# Editing a nanobody against an archaeal adenylate kinase

Our target is adenylate kinase from Archaea, with this sequence: MIIVMGLPGAGKSTVLEGLSADIKQLNYGTMMFEIAKEKFGIGDRDNMRKLPVENQKEVQEAVAEKLSREDEKVVLDTHCSVKTSKGYLPGLPFGLLERLSVEGVVLITANPEEIFARRVGDPSRERDEETAESIREHDLMNKAFLASYAAHRGCPAKIIYNSQGKAEEASAELQAILE

We start from this nanobody: EVQLVESGGGVVQPGGSLRLSCAASGFTISEHSIYWYRQAAGIERELIASINSRGKIFYVDSVKGRFTISRDNSENTMYLQMNSLRAEDTGLYYCARVEPRTKSTSRNPFVRDYYWGQGTLVTVSS

A model of the two together, with the target as the first chain:
């Protein structure tokens, strides 16, 4: 499988929408939520974070089991890192990464100023104080985590830039990787 | 055996039109991404347009609005309609498909080989 990660606001979903239908797309957060809902009756994603640590590990194990049965032409869509009040957390646990058949890791990003402009037009509740500089910091952290995932798994890493008006080009580049 | 054969190149005046064909054999053209490249003398091949199996089309800015990809699945053929041709459109035009990773000598998914046609020459001159 190819793991595809994105800087929030870089247009990862638009790039993934351009891929051909024979490419199976899985979202890590959605799989986590659906299993947590099934196993523990969680009603929304916010309540998933409130689960006891043992229950969160059980959900992670169930997701890992599901993903381990996937074959070629699979994209795993996830966060590269998550910004928190205590710093940046990895979007992928290394224990999960070790269990998957990872052929490569891809970061979809864009110029921080372009991302900032996109976010200003988005009524997101959690982006009140973001600046181009804070987006640049998150992009730098994502590139560092991308390199750590690649090194840990022993697979190559690639950065695809989704510049303004270039989503089709980014999709074509990713499509060629997944052929 | 996978093969791609380009045709329809020729000499045309600026502002003229040509239609290039890419005939595929050994695979179903609608099930794969197909790429148009061009190569001017002394320059690397450049991607100019593509269509994937979902019918999603990409054009570079320099040809957008002038060039149109289409596909005839019954003929297993892709077309490139080129309108409003300019001198800078002169070059050798290739269609291409990515080789499957299972056939690559490189195990790196980011290093991809292509099945290429032999190309068709387009010359735009007065």

Every structure and every change in binding we discuss is a computer prediction, and none is a laboratory measurement.

## Step 1: S53H

We begin in the binder's CDR2, where S53 just brushes the target's S20, A21 and D22, and we make it a histidine. Compared with the starting design, S53H is predicted to reduce affinity sharply.

The variant cannot be placed on the target with confidence, so we have no new contacts to read. Perhaps the ring needs more room than this spot offers. The starting sequence remains our working design.

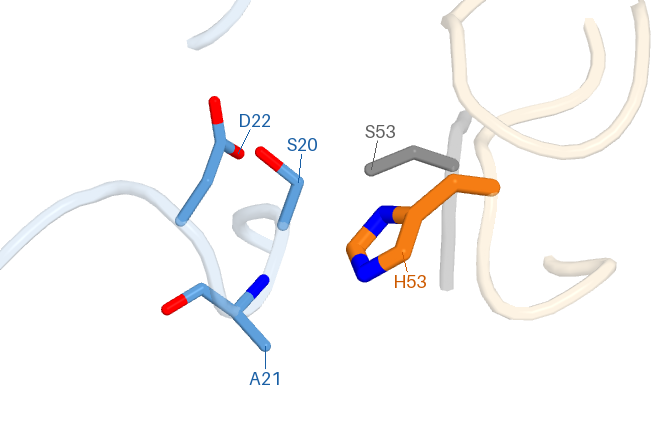
S53H beside target residues S20, A21 and D22, with the old side chain in gray, the new one in orange and the target's residues in blue. Here and below, any dashes link polar atoms that lie close in one sampled model; the text counts only contacts that most of the models share.

## Step 2: F58I

Further along CDR2, F58 rests against E168 and E169 on a target helix. With isoleucine there, the binder is expected to grip the target about as well as before.

I58 packs against target E168 and A172, and the backbone of binder Y59 gains a hydrogen bond to E168. Meanwhile, binder N52 and R54 lose their hydrogen bonds to the target backbone from E17 to L19. The gains and losses may cancel, and we keep F58.

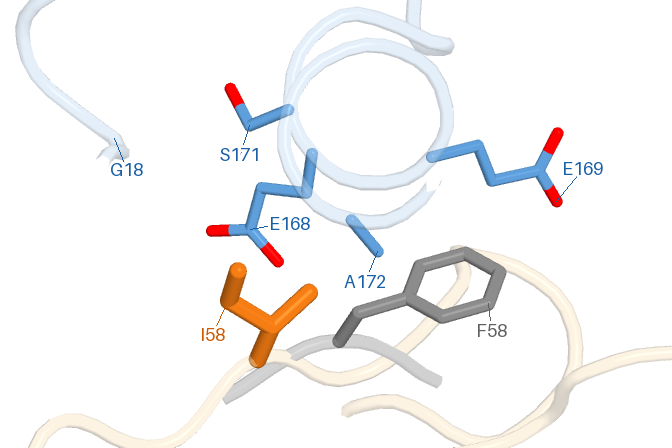
F58I with target residues G18, E168, E169 and A172.

## Step 3: N108L

Now to CDR3, where N108, lying against the target's P156, becomes leucine. Predicted binding deteriorates badly.

No reliable arrangement of the complex emerges. Leucine is close to asparagine in size, so the polar amide may help shape the loop, but the contact with P156 does not explain the loss. N108 stays.

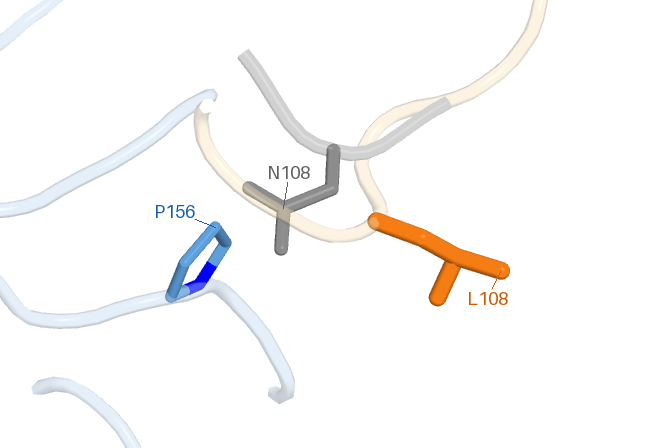
N108L next to target residue P156.

## Step 4: F110V

Nearby, the binder's F110 nestles among target G104, V106, P156, A157, K158 and I177. In the F110V variant, the modelled bond with the target is far weaker than in the working design.

The binder's position becomes uncertain. Valine is still hydrophobic, but probably too short to span this patch, so we drop the edit.

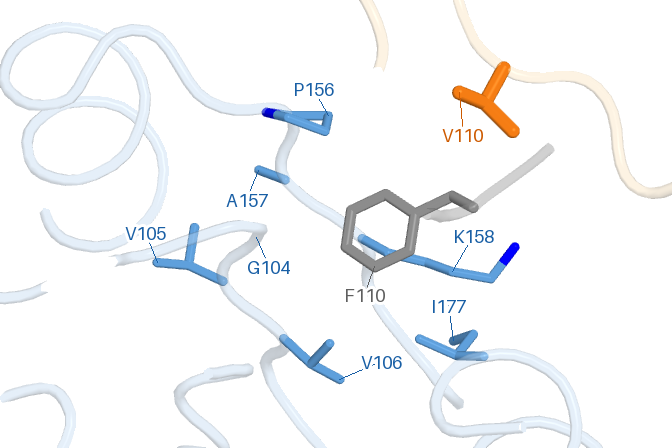
F110V laid onto the earlier design's pose, among target residues G104, V106, P156, A157, K158 and I177.

## Step 5: K56N

Back in CDR2, K56 leans on the target's G18, and we replace it with asparagine. Compared with the working design, K56N is predicted to enhance affinity.

N56 still touches G18. Elsewhere, binder N52 gains a hydrogen bond to target Q175, while binder R54 gives up its contact with target A21. A shorter, neutral side chain may let the loop settle more favorably. We carry K56N forward.

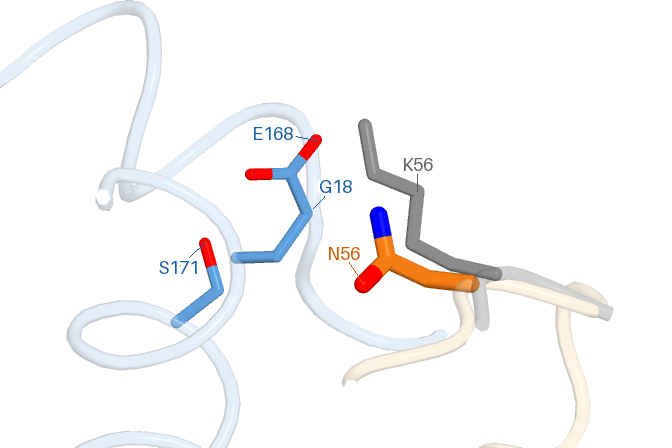
K56N with target residues G18, E168 and S171.

## Step 6: I57L

Next door, the binder's I57 only grazes target E168. With leucine in its place, the computed grip on the target is about the same.

L57 grazes E168 too. Exchanging similar side chains at the edge of the interface presumably changes little, and we keep I57.

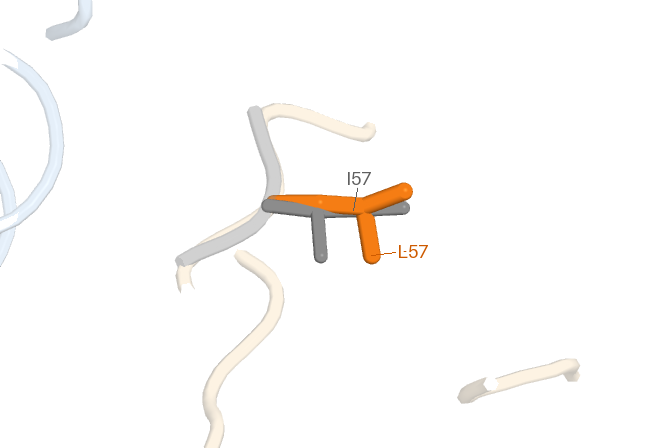
I57L, with no target residue near enough to be drawn.

## Step 7: N52Y

The binder's N52 hydrogen-bonds to the backbone of target G18, and both touches and hydrogen-bonds to target Q175. When it becomes tyrosine, modelled binding deteriorates severely.

Y52 presses against target S20 and Q175 but makes neither hydrogen bond. Binder R54 loses its bonds to the backbone of target E17 and L19, and binder N56 leaves G18. New contacts do appear: binder R54 and V60 meet target D22 and E169, respectively, and binder K64 forms a salt bridge with target E168. The bulky ring probably disrupts a polar network that these cannot replace. N52 stays.

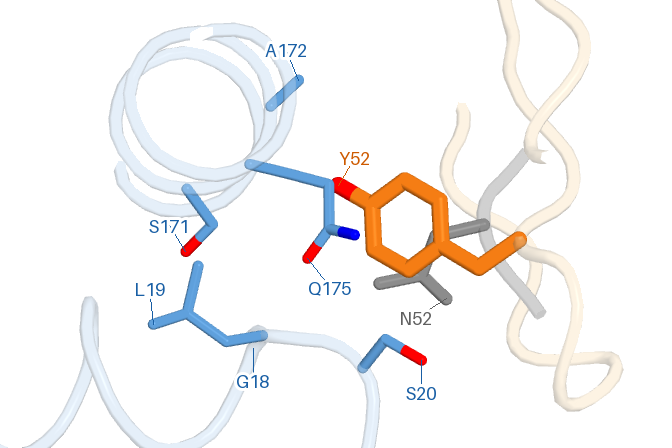
N52Y with target residues G18, L19, S20 and Q175.

## Step 8: F58K

In the working design, F58 now lies against target A172 as well as E168 and E169, and we make it a lysine. In this variant, the predicted bond with the target is much weaker.

You might expect a positive charge to suit those glutamates, yet we get no trustworthy complex. The position may depend more on nonpolar packing against the helix than on charge pairing. We discard the edit.

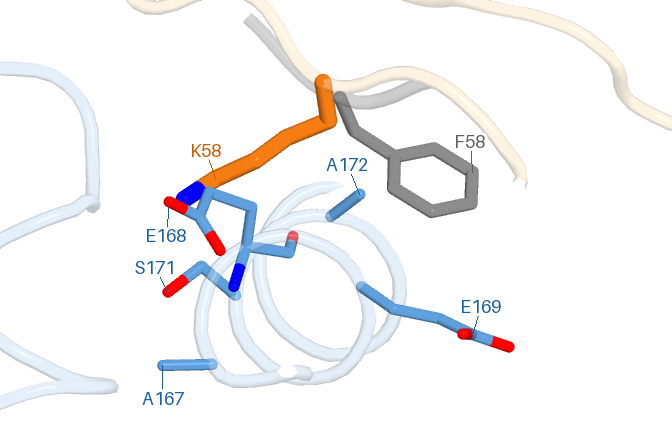
F58K laid onto the earlier design's pose, near target residues E168, E169 and A172.

## Step 9: V98N

In CDR3, V98 sits against the target's A176 and E179. Changing it to asparagine is predicted to reduce affinity greatly relative to the working design.

The binder finds no convincing placement. A polar amide is plausibly costly to shield from water where valine meets the methyl group of A176. We keep V98.

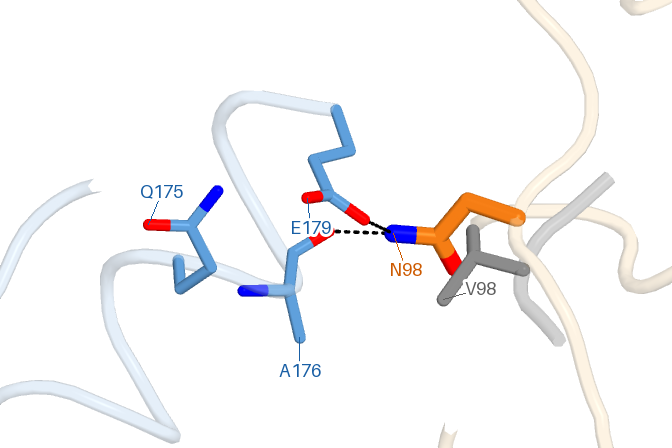
V98N with target residues Q175, A176 and E179.

## Step 10: F110L

We return to the binder's F110, on the target patch around V106, P156 and I177, and try leucine. With F110L, the binder is expected to grip far worse.

We have no dependable contacts to inspect. Leucine reaches further than valine, but it may still lack the broad, flat face this patch seems to need. F110 stays.

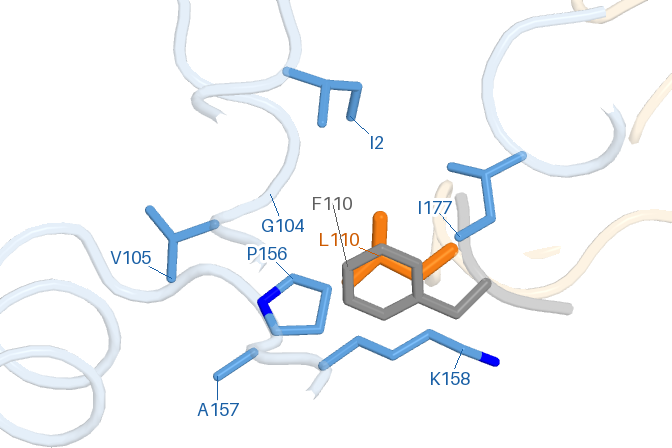
F110L among target residues I2, G104, P156, A157, K158 and I177.

## Step 11: F58M

Next, the binder's F58, still against target E168, E169 and A172, becomes methionine. Predicted binding improves.

M58 touches the same residues. The only addition puts binder D61 close to target E169, a pairing of like charges that hardly explains a gain. Perhaps a flexible, nonpolar chain fits the helix better than a rigid ring or branched isoleucine, without the cost of lysine's charge. F58M joins K56N in the working design.

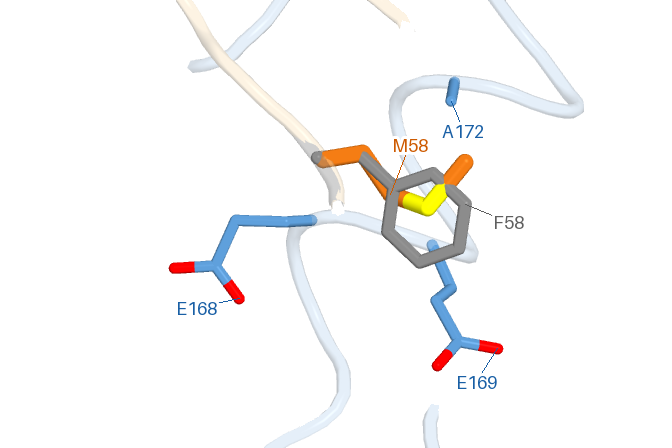
F58M with target residues E168, E169 and A172.

## Step 12: F110V

On this new background we repeat F110V, with the binder's ring still covering target G104, V106, P156 to K158, and I177. The variant's computed bond with the target is far weaker than the working design's.

Again the binder has no clear position. The CDR2 edits apparently cannot make up for the missing ring, so we leave F110 in place.

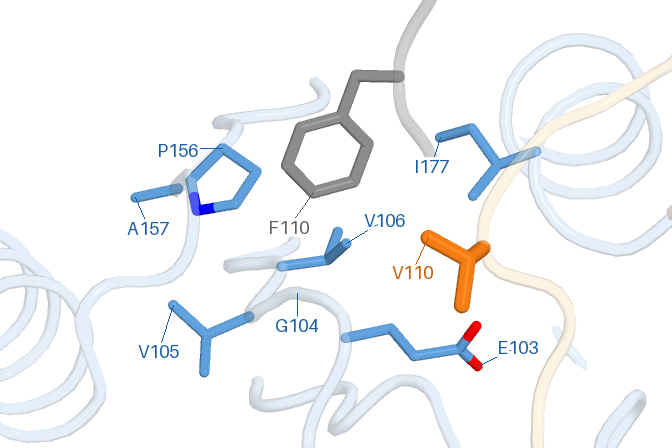
F110V laid onto the earlier design's pose, with target residues E103, G104, V106, P156 and I177.

## Step 13: F110I

Now isoleucine replaces the binder's F110 against that same target patch. Compared with the working design, F110I is predicted to reduce affinity steeply.

The complex is too uncertain to interpret. Valine, leucine and isoleucine all fall short, which suggests that the ring's size and shape matter beyond hydrophobicity alone. We set the edit aside.

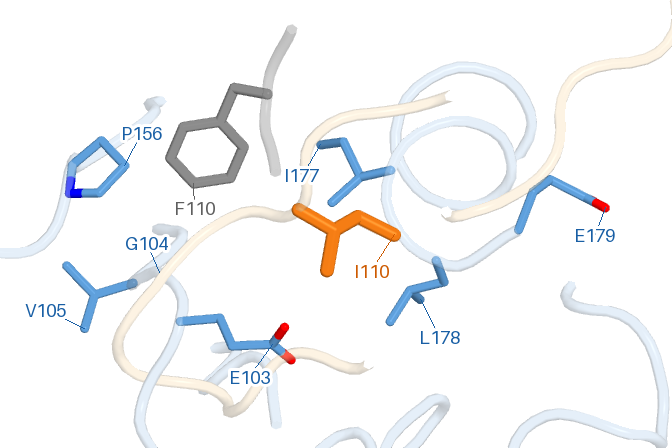
F110I laid onto the earlier design's pose, with target residues E103, G104, P156 and I177.

## Step 14: S33Q

Over in CDR1, S33 hydrogen-bonds to the target's E179. With glutamine there, the modelled grip is about the same.

Q33 instead hydrogen-bonds to the backbone of target A172 and touches A172 and Q175. Binder N56 loses the hydrogen bond it makes to the target's G18 backbone in the working design. This looks like an even trade, and S33 stays.

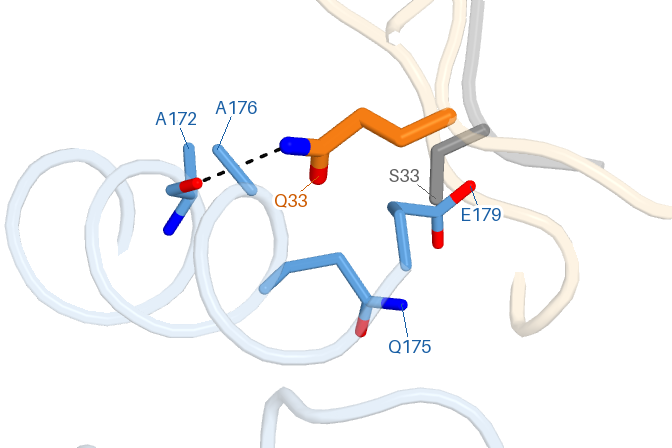
S33Q with target residues A172, Q175, A176 and E179.

## Step 15: N52H

The binder's N52 hydrogen-bonds to target Q175 and the G18 backbone, and rests against S20 and Q175. When it becomes histidine, predicted binding deteriorates sharply.

No credible complex results. Histidine can form hydrogen bonds, but like tyrosine it may be too large or wrongly shaped for this network. We keep N52.

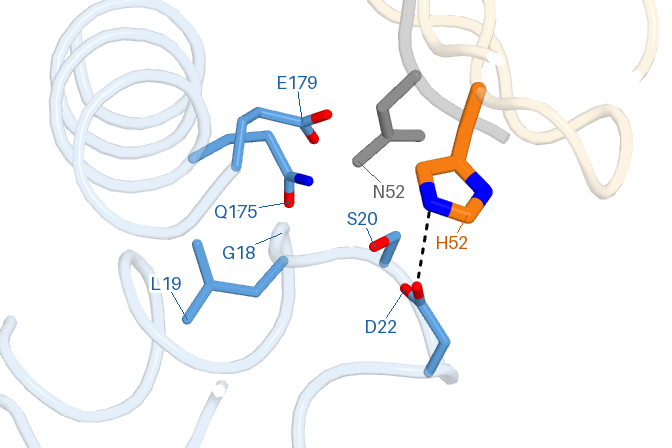
N52H with target residues G18, S20 and Q175.

## What this target wants from a binder

Our best design carries K56N and F58M. It is predicted to bind far better than the start, with moderate confidence in the modelled interface.

Here is its sequence: EVQLVESGGGVVQPGGSLRLSCAASGFTISEHSIYWYRQAAGIERELIASINSRGNIMYVDSVKGRFTISRDNSENTMYLQMNSLRAEDTGLYYCARVEPRTKSTSRNPFVRDYYWGQGTLVTVSS

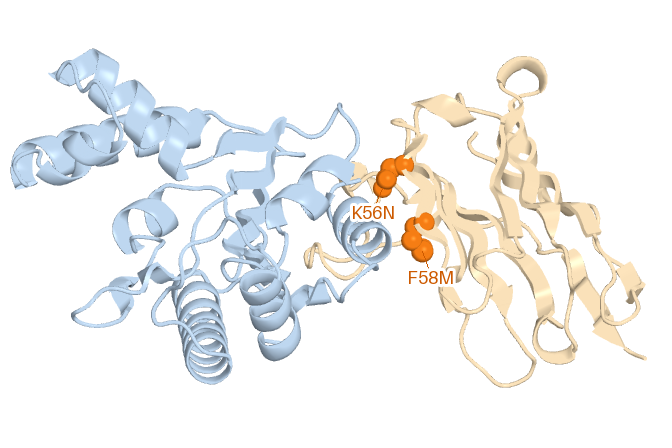
The whole final complex, with the target in pale blue, the binder in pale orange and the side chains of N56 and M58 as orange spheres.

In CDR3, the predictions favor phenylalanine at 110 against the target patch around V106, P156 and I177, nonpolar valine at 98, and asparagine over leucine at 108.

In CDR2, they favor compact polar residues facing the target's E17 to D22 stretch: N52 linking G18 and Q175, a small S53, and a neutral N56. Position 58 does best with a flexible nonpolar side chain, despite the target glutamates beside it. Binder positions 33 and 57 tolerate the edits we try, without gain.

Other modelled contacts go untested. Binder R54 and R112 hydrogen-bond to the target backbone, binder R101 and D61 form salt bridges with target E103 and K166, and binder Y35 and P109 add packing.

So the predictions steer us away from rings at binder positions 52 and 53, lysine at 58, a polar amide at 98, and smaller aliphatic side chains at 110.